User: How does a nanobody grip a helical surface where greasy methionine, leucine and aromatic side chains lie among charged groups, many of them acidic? The target is a toxin from Sulfolobales.

Target sequence: MVCEKWELKFMFRKRINDLEELSEFLASEFPHEEVVMLIFDKLYLLREDPKKYAREKLKNQTDKDGRPLFSIEVTGDIRIIYSFDSKGCTVFIWRIGKHKKAYRF

Starting nanobody: EVQLVESGGGVVQPGGSLRLSCAASGFTIGNYFMSWVRQAPGKGPEWVSYISDDGALIRYADSVKGRFTISRDNSKNTLYLQMNSLRPEDTALYYCAKPGLYELLKLRRLSSQGTLVTVSS

Predicted starting complex, target first:
């Protein structure tokens, strides 16, 4: 059995309960509407298949529960950092922002 | 096989209206955030509008706000763009896109033909 559709879960300090709240949060963090559109574009690719669309698996980096961290590129310098759980068909979104050498969650 | 077929373009005078359609096959648009993107001659792609899978979140580029309306009919697997008060600067080839296709358009790897909108007197 493989996941037909992945649920996104946002692991931000600020709670995000629906798409409207997510949109407002992203608009506050990214003033250019095209960047917000591209973030949604990439989030929906992760809903389809988080393994297929990864830019890279981050070497020796895991989330707080030991899952490998991955990135997907939004722009040349903006990344979405995520992990996923195939058993629960869930993608955990840890950070949307500028590229870093290392992440801690 | 994922296919998107745009239609409804044409030649109109400034102030005119057109309704674009995008028929999807090979996937269910109801599962996806969908967008309209346009490319004017000699220019790079410009996003126009996007709409969430359930239709509750809708956004427009500043240049088209108040004039264009995006909509979707998930039962017909179809996306629409109603364009009113058209201006010469709206002249472009219009494409619809599922997630991922905007990047392919920038690379000129998109297989769809788009639909041409020409606004001129």

Reply: It has to cover the nonpolar patches while leaving nearby charges with water or a suitable partner. The structures and binding changes described here are computed predictions rather than experimental observations. Residues are numbered sequentially along each chain, not by an antibody scheme.

User: What does the binder substitution Lys106→Asn do in the first round?

Reply: It ranks worse, so the parent sequence, meaning the best design so far, stays unchanged. Lys106 only grazes target Glu34, and asparagine has no lasting contact. Losing a positive charge near that acid may be the cost.

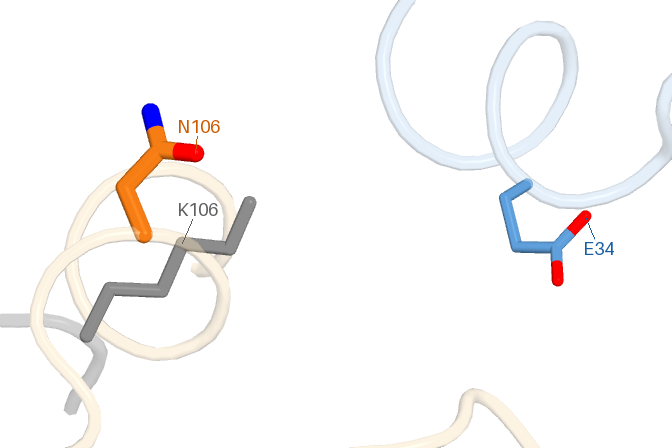
Lys106→Asn beside target Glu34, with the old side chain gray, the new one orange and target residues blue. Only one of the repeated predictions is pictured each time, with dashes for its possible hydrogen bonds; the description keeps to bonds found in a majority of the models.

User: What about Pro99→Gln?

Reply: It ranks far worse and is dropped. Proline rests against target Asp41, Tyr44 and Leu45, whereas the variant cannot be placed reliably. The ring probably supplies both a compact surface and a restrained loop backbone.

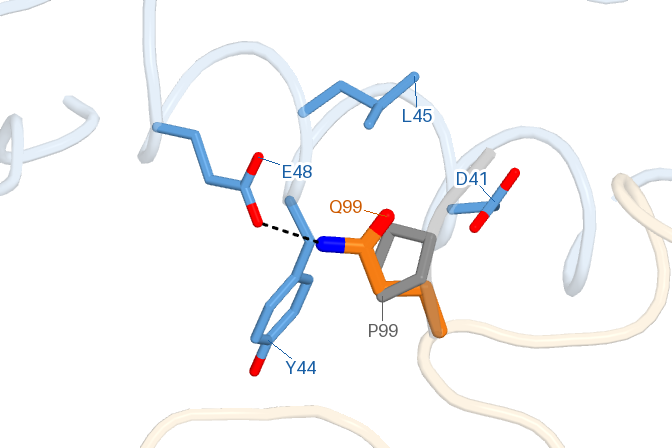
Pro99→Gln with target Asp41, Tyr44, Leu45 and Glu48.

User: And Gly55→Ser?

Reply: The ranking is essentially unchanged, and glycine stays. Neither residue engages the target consistently, so the added hydroxyl seems to have little to offer.

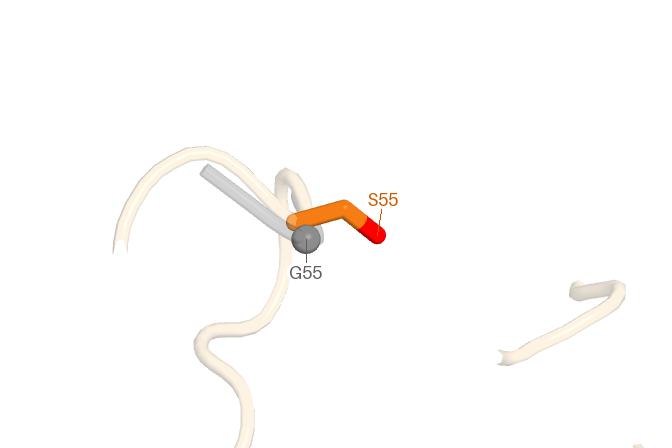
Gly55→Ser, with no target residue near enough to draw.

User: How does Thr28→Ser fare?

Reply: It ranks about level with the parent sequence, which is retained. Neither side chain holds a target contact. Binder Trp47 loses its packing against target Glu34, apparently at little cost.

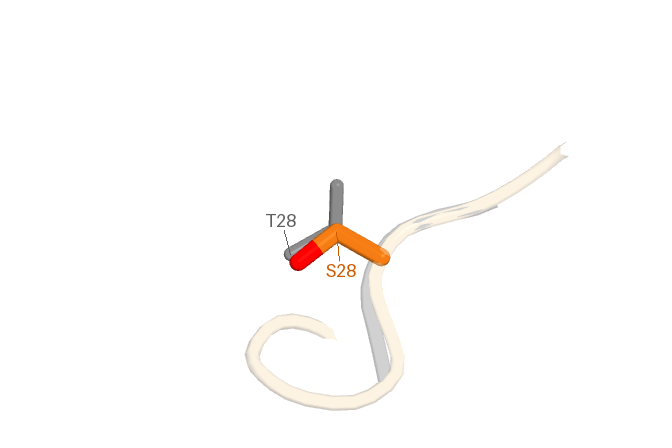
Thr28→Ser, with no target residue within drawing range.

User: What happens with Pro99→Asn?

Reply: It is predicted to destabilize the complex greatly, so proline remains. The fit against target Asp41, Tyr44 and Leu45 gives way to an uncertain binding arrangement. Both amides fare badly despite their different lengths, which points to the loss of proline itself.

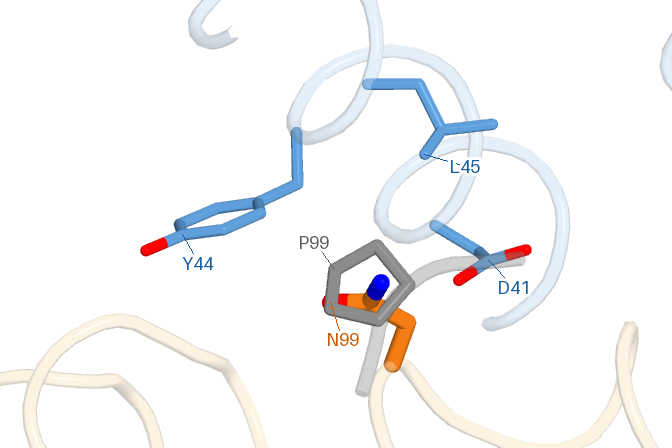
Pro99→Asn with target Asp41, Tyr44 and Leu45.

User: What does Phe33→Leu do?

Reply: It ranks better and enters the parent sequence. Leucine lies against target Phe40 and Tyr44, as phenylalanine does, while binder Arg59 gains a salt bridge to target Glu20. A smaller nonpolar group may fit these aromatic rings more comfortably.

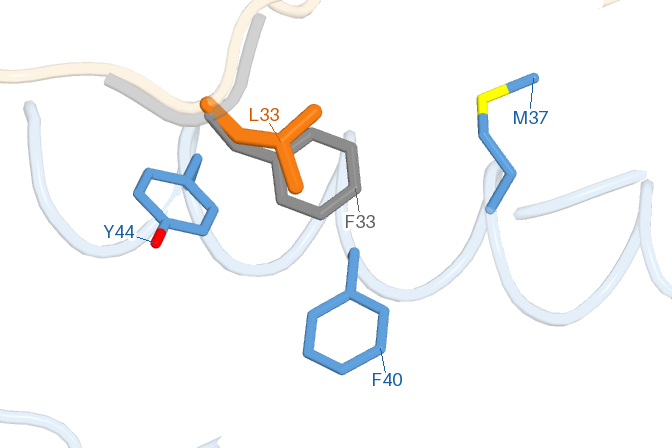
Phe33→Leu with target Met37, Phe40 and Tyr44.

User: How about Gly100→Met/Tyr102→Leu?

Reply: The pair ranks far worse and is discarded. In the parent sequence, the Gly100 backbone hydrogen-bonds to target Asp41, while Tyr102 hydrogen-bonds to target Glu34 and covers Met37 and Leu38. The variant has no dependable placement. Crowding at position 100 or the missing phenol could each be responsible.

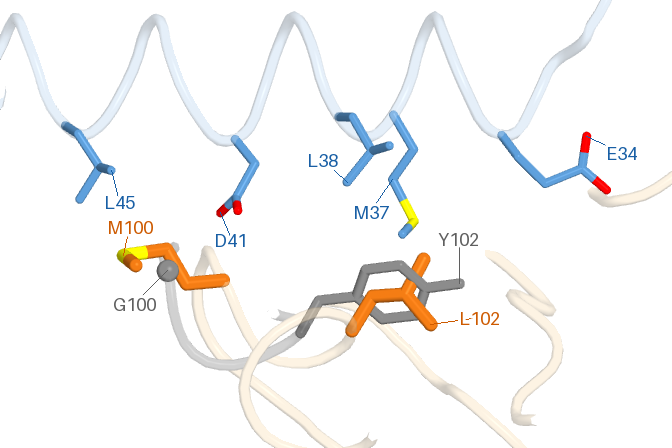
Gly100→Met/Tyr102→Leu with target Glu34, Met37, Leu38 and Asp41.

User: And Leu57→Thr?

Reply: This round ranks worse, so leucine stays. It nestles against target Leu19, Glu20, Ser23 and Phe40, whereas threonine misses Phe40 and only brushes the others. Binder Arg59 also loses its bridge to target Glu20. Threonine seems too short and polar to fill the space.

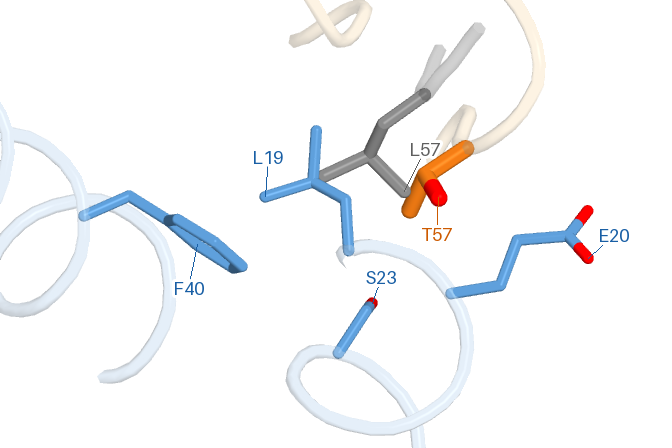
Leu57→Thr with target Leu19, Glu20, Ser23 and Phe40.

User: What comes of Leu33→Met/Asp53→Ile?

Reply: Strong destabilization is predicted, and neither is kept. Leu33 covers target Phe40 and Tyr44, while Asp53 hydrogen-bonds to that tyrosine and pairs with target Arg47. No trustworthy arrangement emerges for the variant. Isoleucine cannot make those polar bonds, though methionine may share the blame.

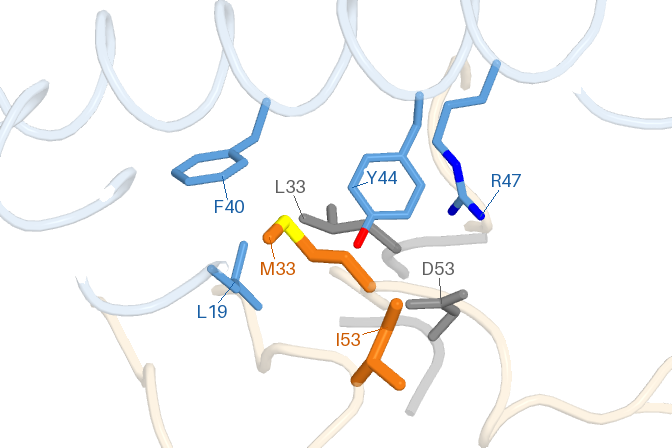
Leu33→Met/Asp53→Ile with target Leu19, Phe40, Tyr44 and Arg47.

User: What about Asn31→Trp/Tyr50→Gln?

Reply: Together they rank better, and both join the parent sequence. Asn31 only skims target Lys5, Tyr44 and Arg47, whereas tryptophan lies against Lys5. Tyr50 contacts target Met37 and Phe40; glutamine gives up Phe40 but keeps Met37 and hydrogen-bonds to its backbone.

Other contacts shift too: binder Trp47 trades target Glu33 for Leu38 and Asp41, and binder Tyr32 loses a hydrogen bond to target Glu48. The broad indole ring and the new backbone bond are both plausible gains, but their effects cannot be separated.

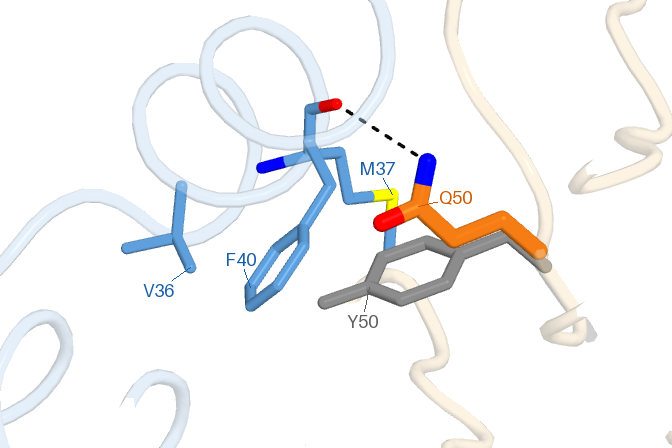
Tyr50→Gln with target Val36, Met37 and Phe40.

User: How does Arg59→Lys compare?

Reply: It ranks far worse, and arginine is retained. Arg59 hydrogen-bonds to target Ser23, forms a salt bridge with Glu33 and lies across Val36, Met37 and Phe40. With lysine, the binding geometry is uncertain. Charge alone appears insufficient; arginine's reach and flat guanidinium group probably matter.

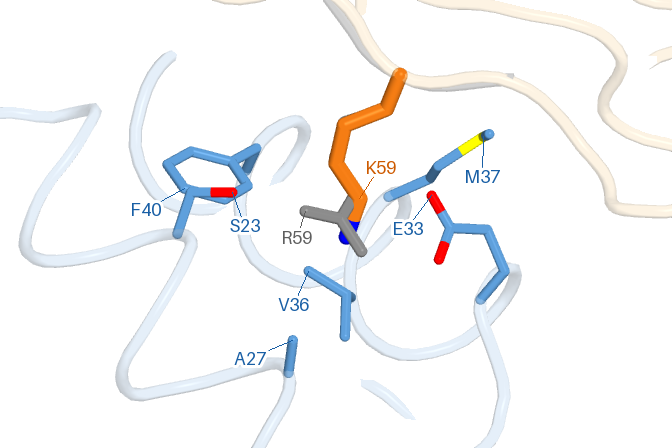
Arg59→Lys, laid onto the earlier design's pose, with target Ser23, Glu33, Val36, Met37 and Phe40.

User: And Gln50→Tyr/Asp53→Glu?

Reply: This is predicted to destabilize the complex and is set aside. Tyrosine regains target Phe40 but forfeits the bond to the Met37 backbone, and binder Arg59 loses target Val36 and Phe40. Glu53 preserves aspartate's links to target Tyr44 and Arg47. That casts suspicion on position 50, although the longer acid is not cleared.

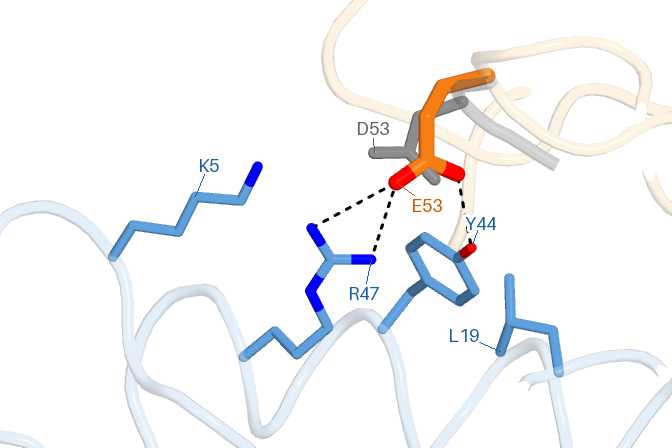
Asp53→Glu with target Lys5, Leu19, Tyr44 and Arg47.

User: What does Ser52→Tyr/Tyr102→Asn do?

Reply: It ranks far worse, leaving the parent sequence in place. Ser52 lightly touches target Leu19 and Tyr44, and Tyr102 hydrogen-bonds to target Glu34; the variant finds no convincing placement. Added bulk at 52, lost reach at 102, or both could explain this.

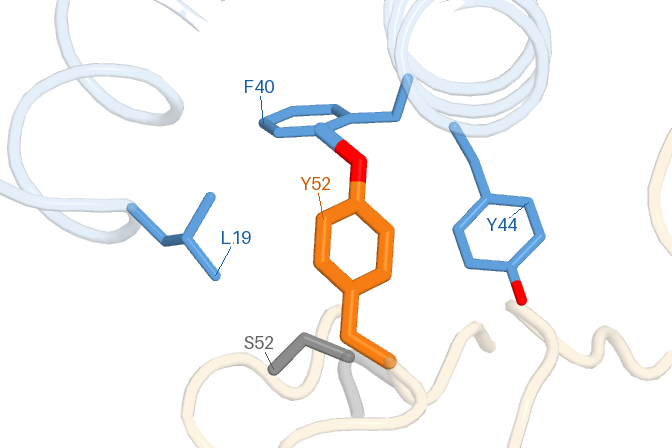
Ser52→Tyr with target Leu19, Phe40 and Tyr44.

User: What happens with Leu33→His?

Reply: A large loss of stability is predicted, so leucine stays. Histidine still meets target Phe40 and Tyr44, and binder Gln50 gains a hydrogen bond to target Asp41, but binder Trp47 exchanges target Glu34, Leu38 and Asp41 for Glu33. These shifts hardly explain so large a drop. Burying a polar ring in a greasy patch may be the cost.

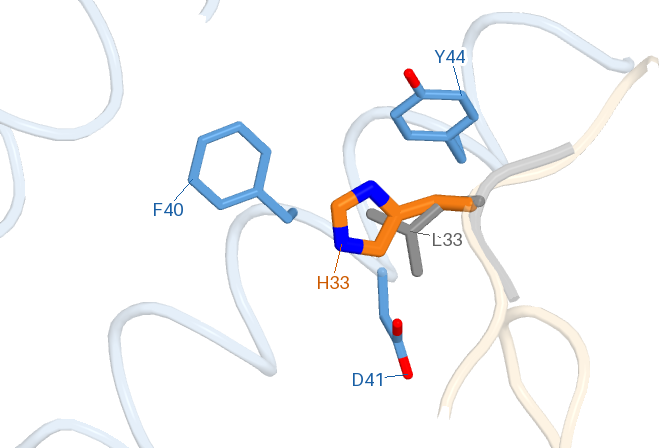
Leu33→His with target Phe40, Asp41 and Tyr44.

User: How about Leu101→Gln?

Reply: It ranks better and is carried forward. Neither residue has a persistent target contact, so the effect looks indirect. Binder Tyr32 regains its hydrogen bond to target Glu48. Target Glu34 loses binder Trp47 but gains packing from binder Tyr102 and a salt bridge from binder Lys106. Glutamine may favor a loop shape that presents its neighbors better.

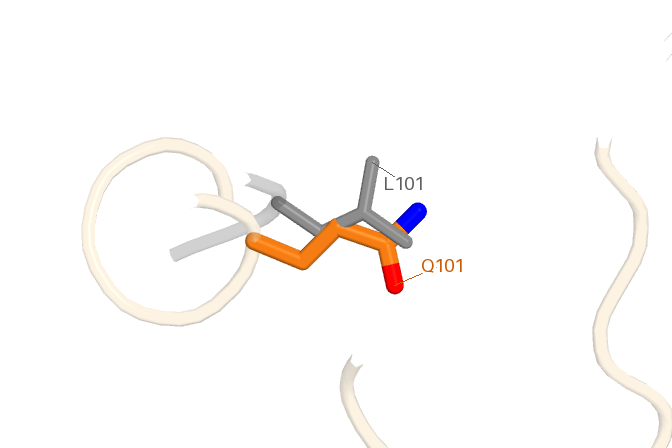
Leu101→Gln, with no target residue close enough to show.

User: And Arg59→Leu/Pro99→Arg?

Reply: The combination ranks far worse and is not adopted. Leu59 keeps target Phe40 and swaps Val36 for Met37. Arg99 keeps target Tyr44 and Leu45, loses Asp41 and forms a salt bridge with Glu48. Meanwhile, binder Tyr32 loses target Glu48, and binder Lys106 loses target Glu34. The new bridge apparently cannot offset the disruption, which either substitution could cause.

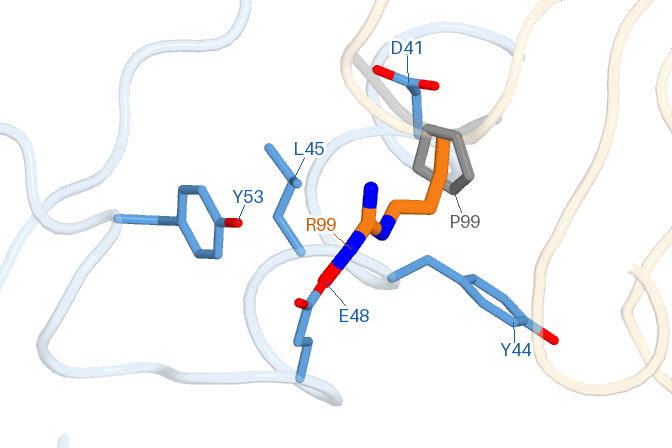
Pro99→Arg with target Asp41, Tyr44, Leu45 and Glu48.

User: Which design is best overall?

Reply: The one carrying Asn31→Trp/Phe33→Leu/Tyr50→Gln/Leu101→Gln. It ranks far better than the start, and its interface is predicted with confidence.

Final sequence: EVQLVESGGGVVQPGGSLRLSCAASGFTIGWYLMSWVRQAPGKGPEWVSQISDDGALIRYADSVKGRFTISRDNSKNTLYLQMNSLRPEDTALYYCAKPGQYELLKLRRLSSQGTLVTVSS

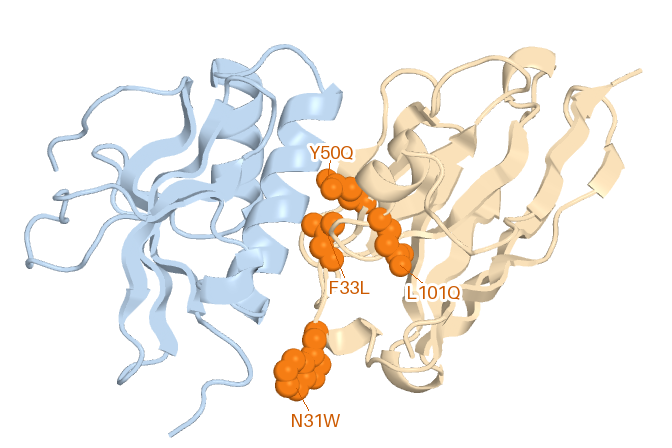
The whole final complex, with the target pale blue, the binder pale orange and side chains that differ from the start as orange spheres.

User: What does this target want from a binder?

Reply: The predictions favor a close-fitting nonpolar center. Binder Leu33 covers target Phe40 and Tyr44, binder Leu57 reaches target Leu19 and Phe40, and binder Pro99 sits against target Asp41, Tyr44 and Leu45. They also favor arginine at binder position 59, which ends up lying on target Val36 and Phe40.

Around that center, the preferred design matches charges: binder Asp53 with target Lys5 and Arg47, binder Lys98 with target Glu48, binder Glu103 with target Lys42, and binder Lys106 with target Glu34. Of these, only Lys106 is tested alone. The binder's Tyr32, Tyr102 and Gly100 backbone add hydrogen bonds. Its Trp31 and Gln50 are favored as a pair, and glutamine is preferred to leucine at 101.

On the binder, the predictions argue against amides at 99, histidine at 33, threonine at 57, lysine at 59 and asparagine at 106. Replacing Ser52, Asp53, Gly100 or Tyr102 also looks risky, though that evidence comes only from paired substitutions.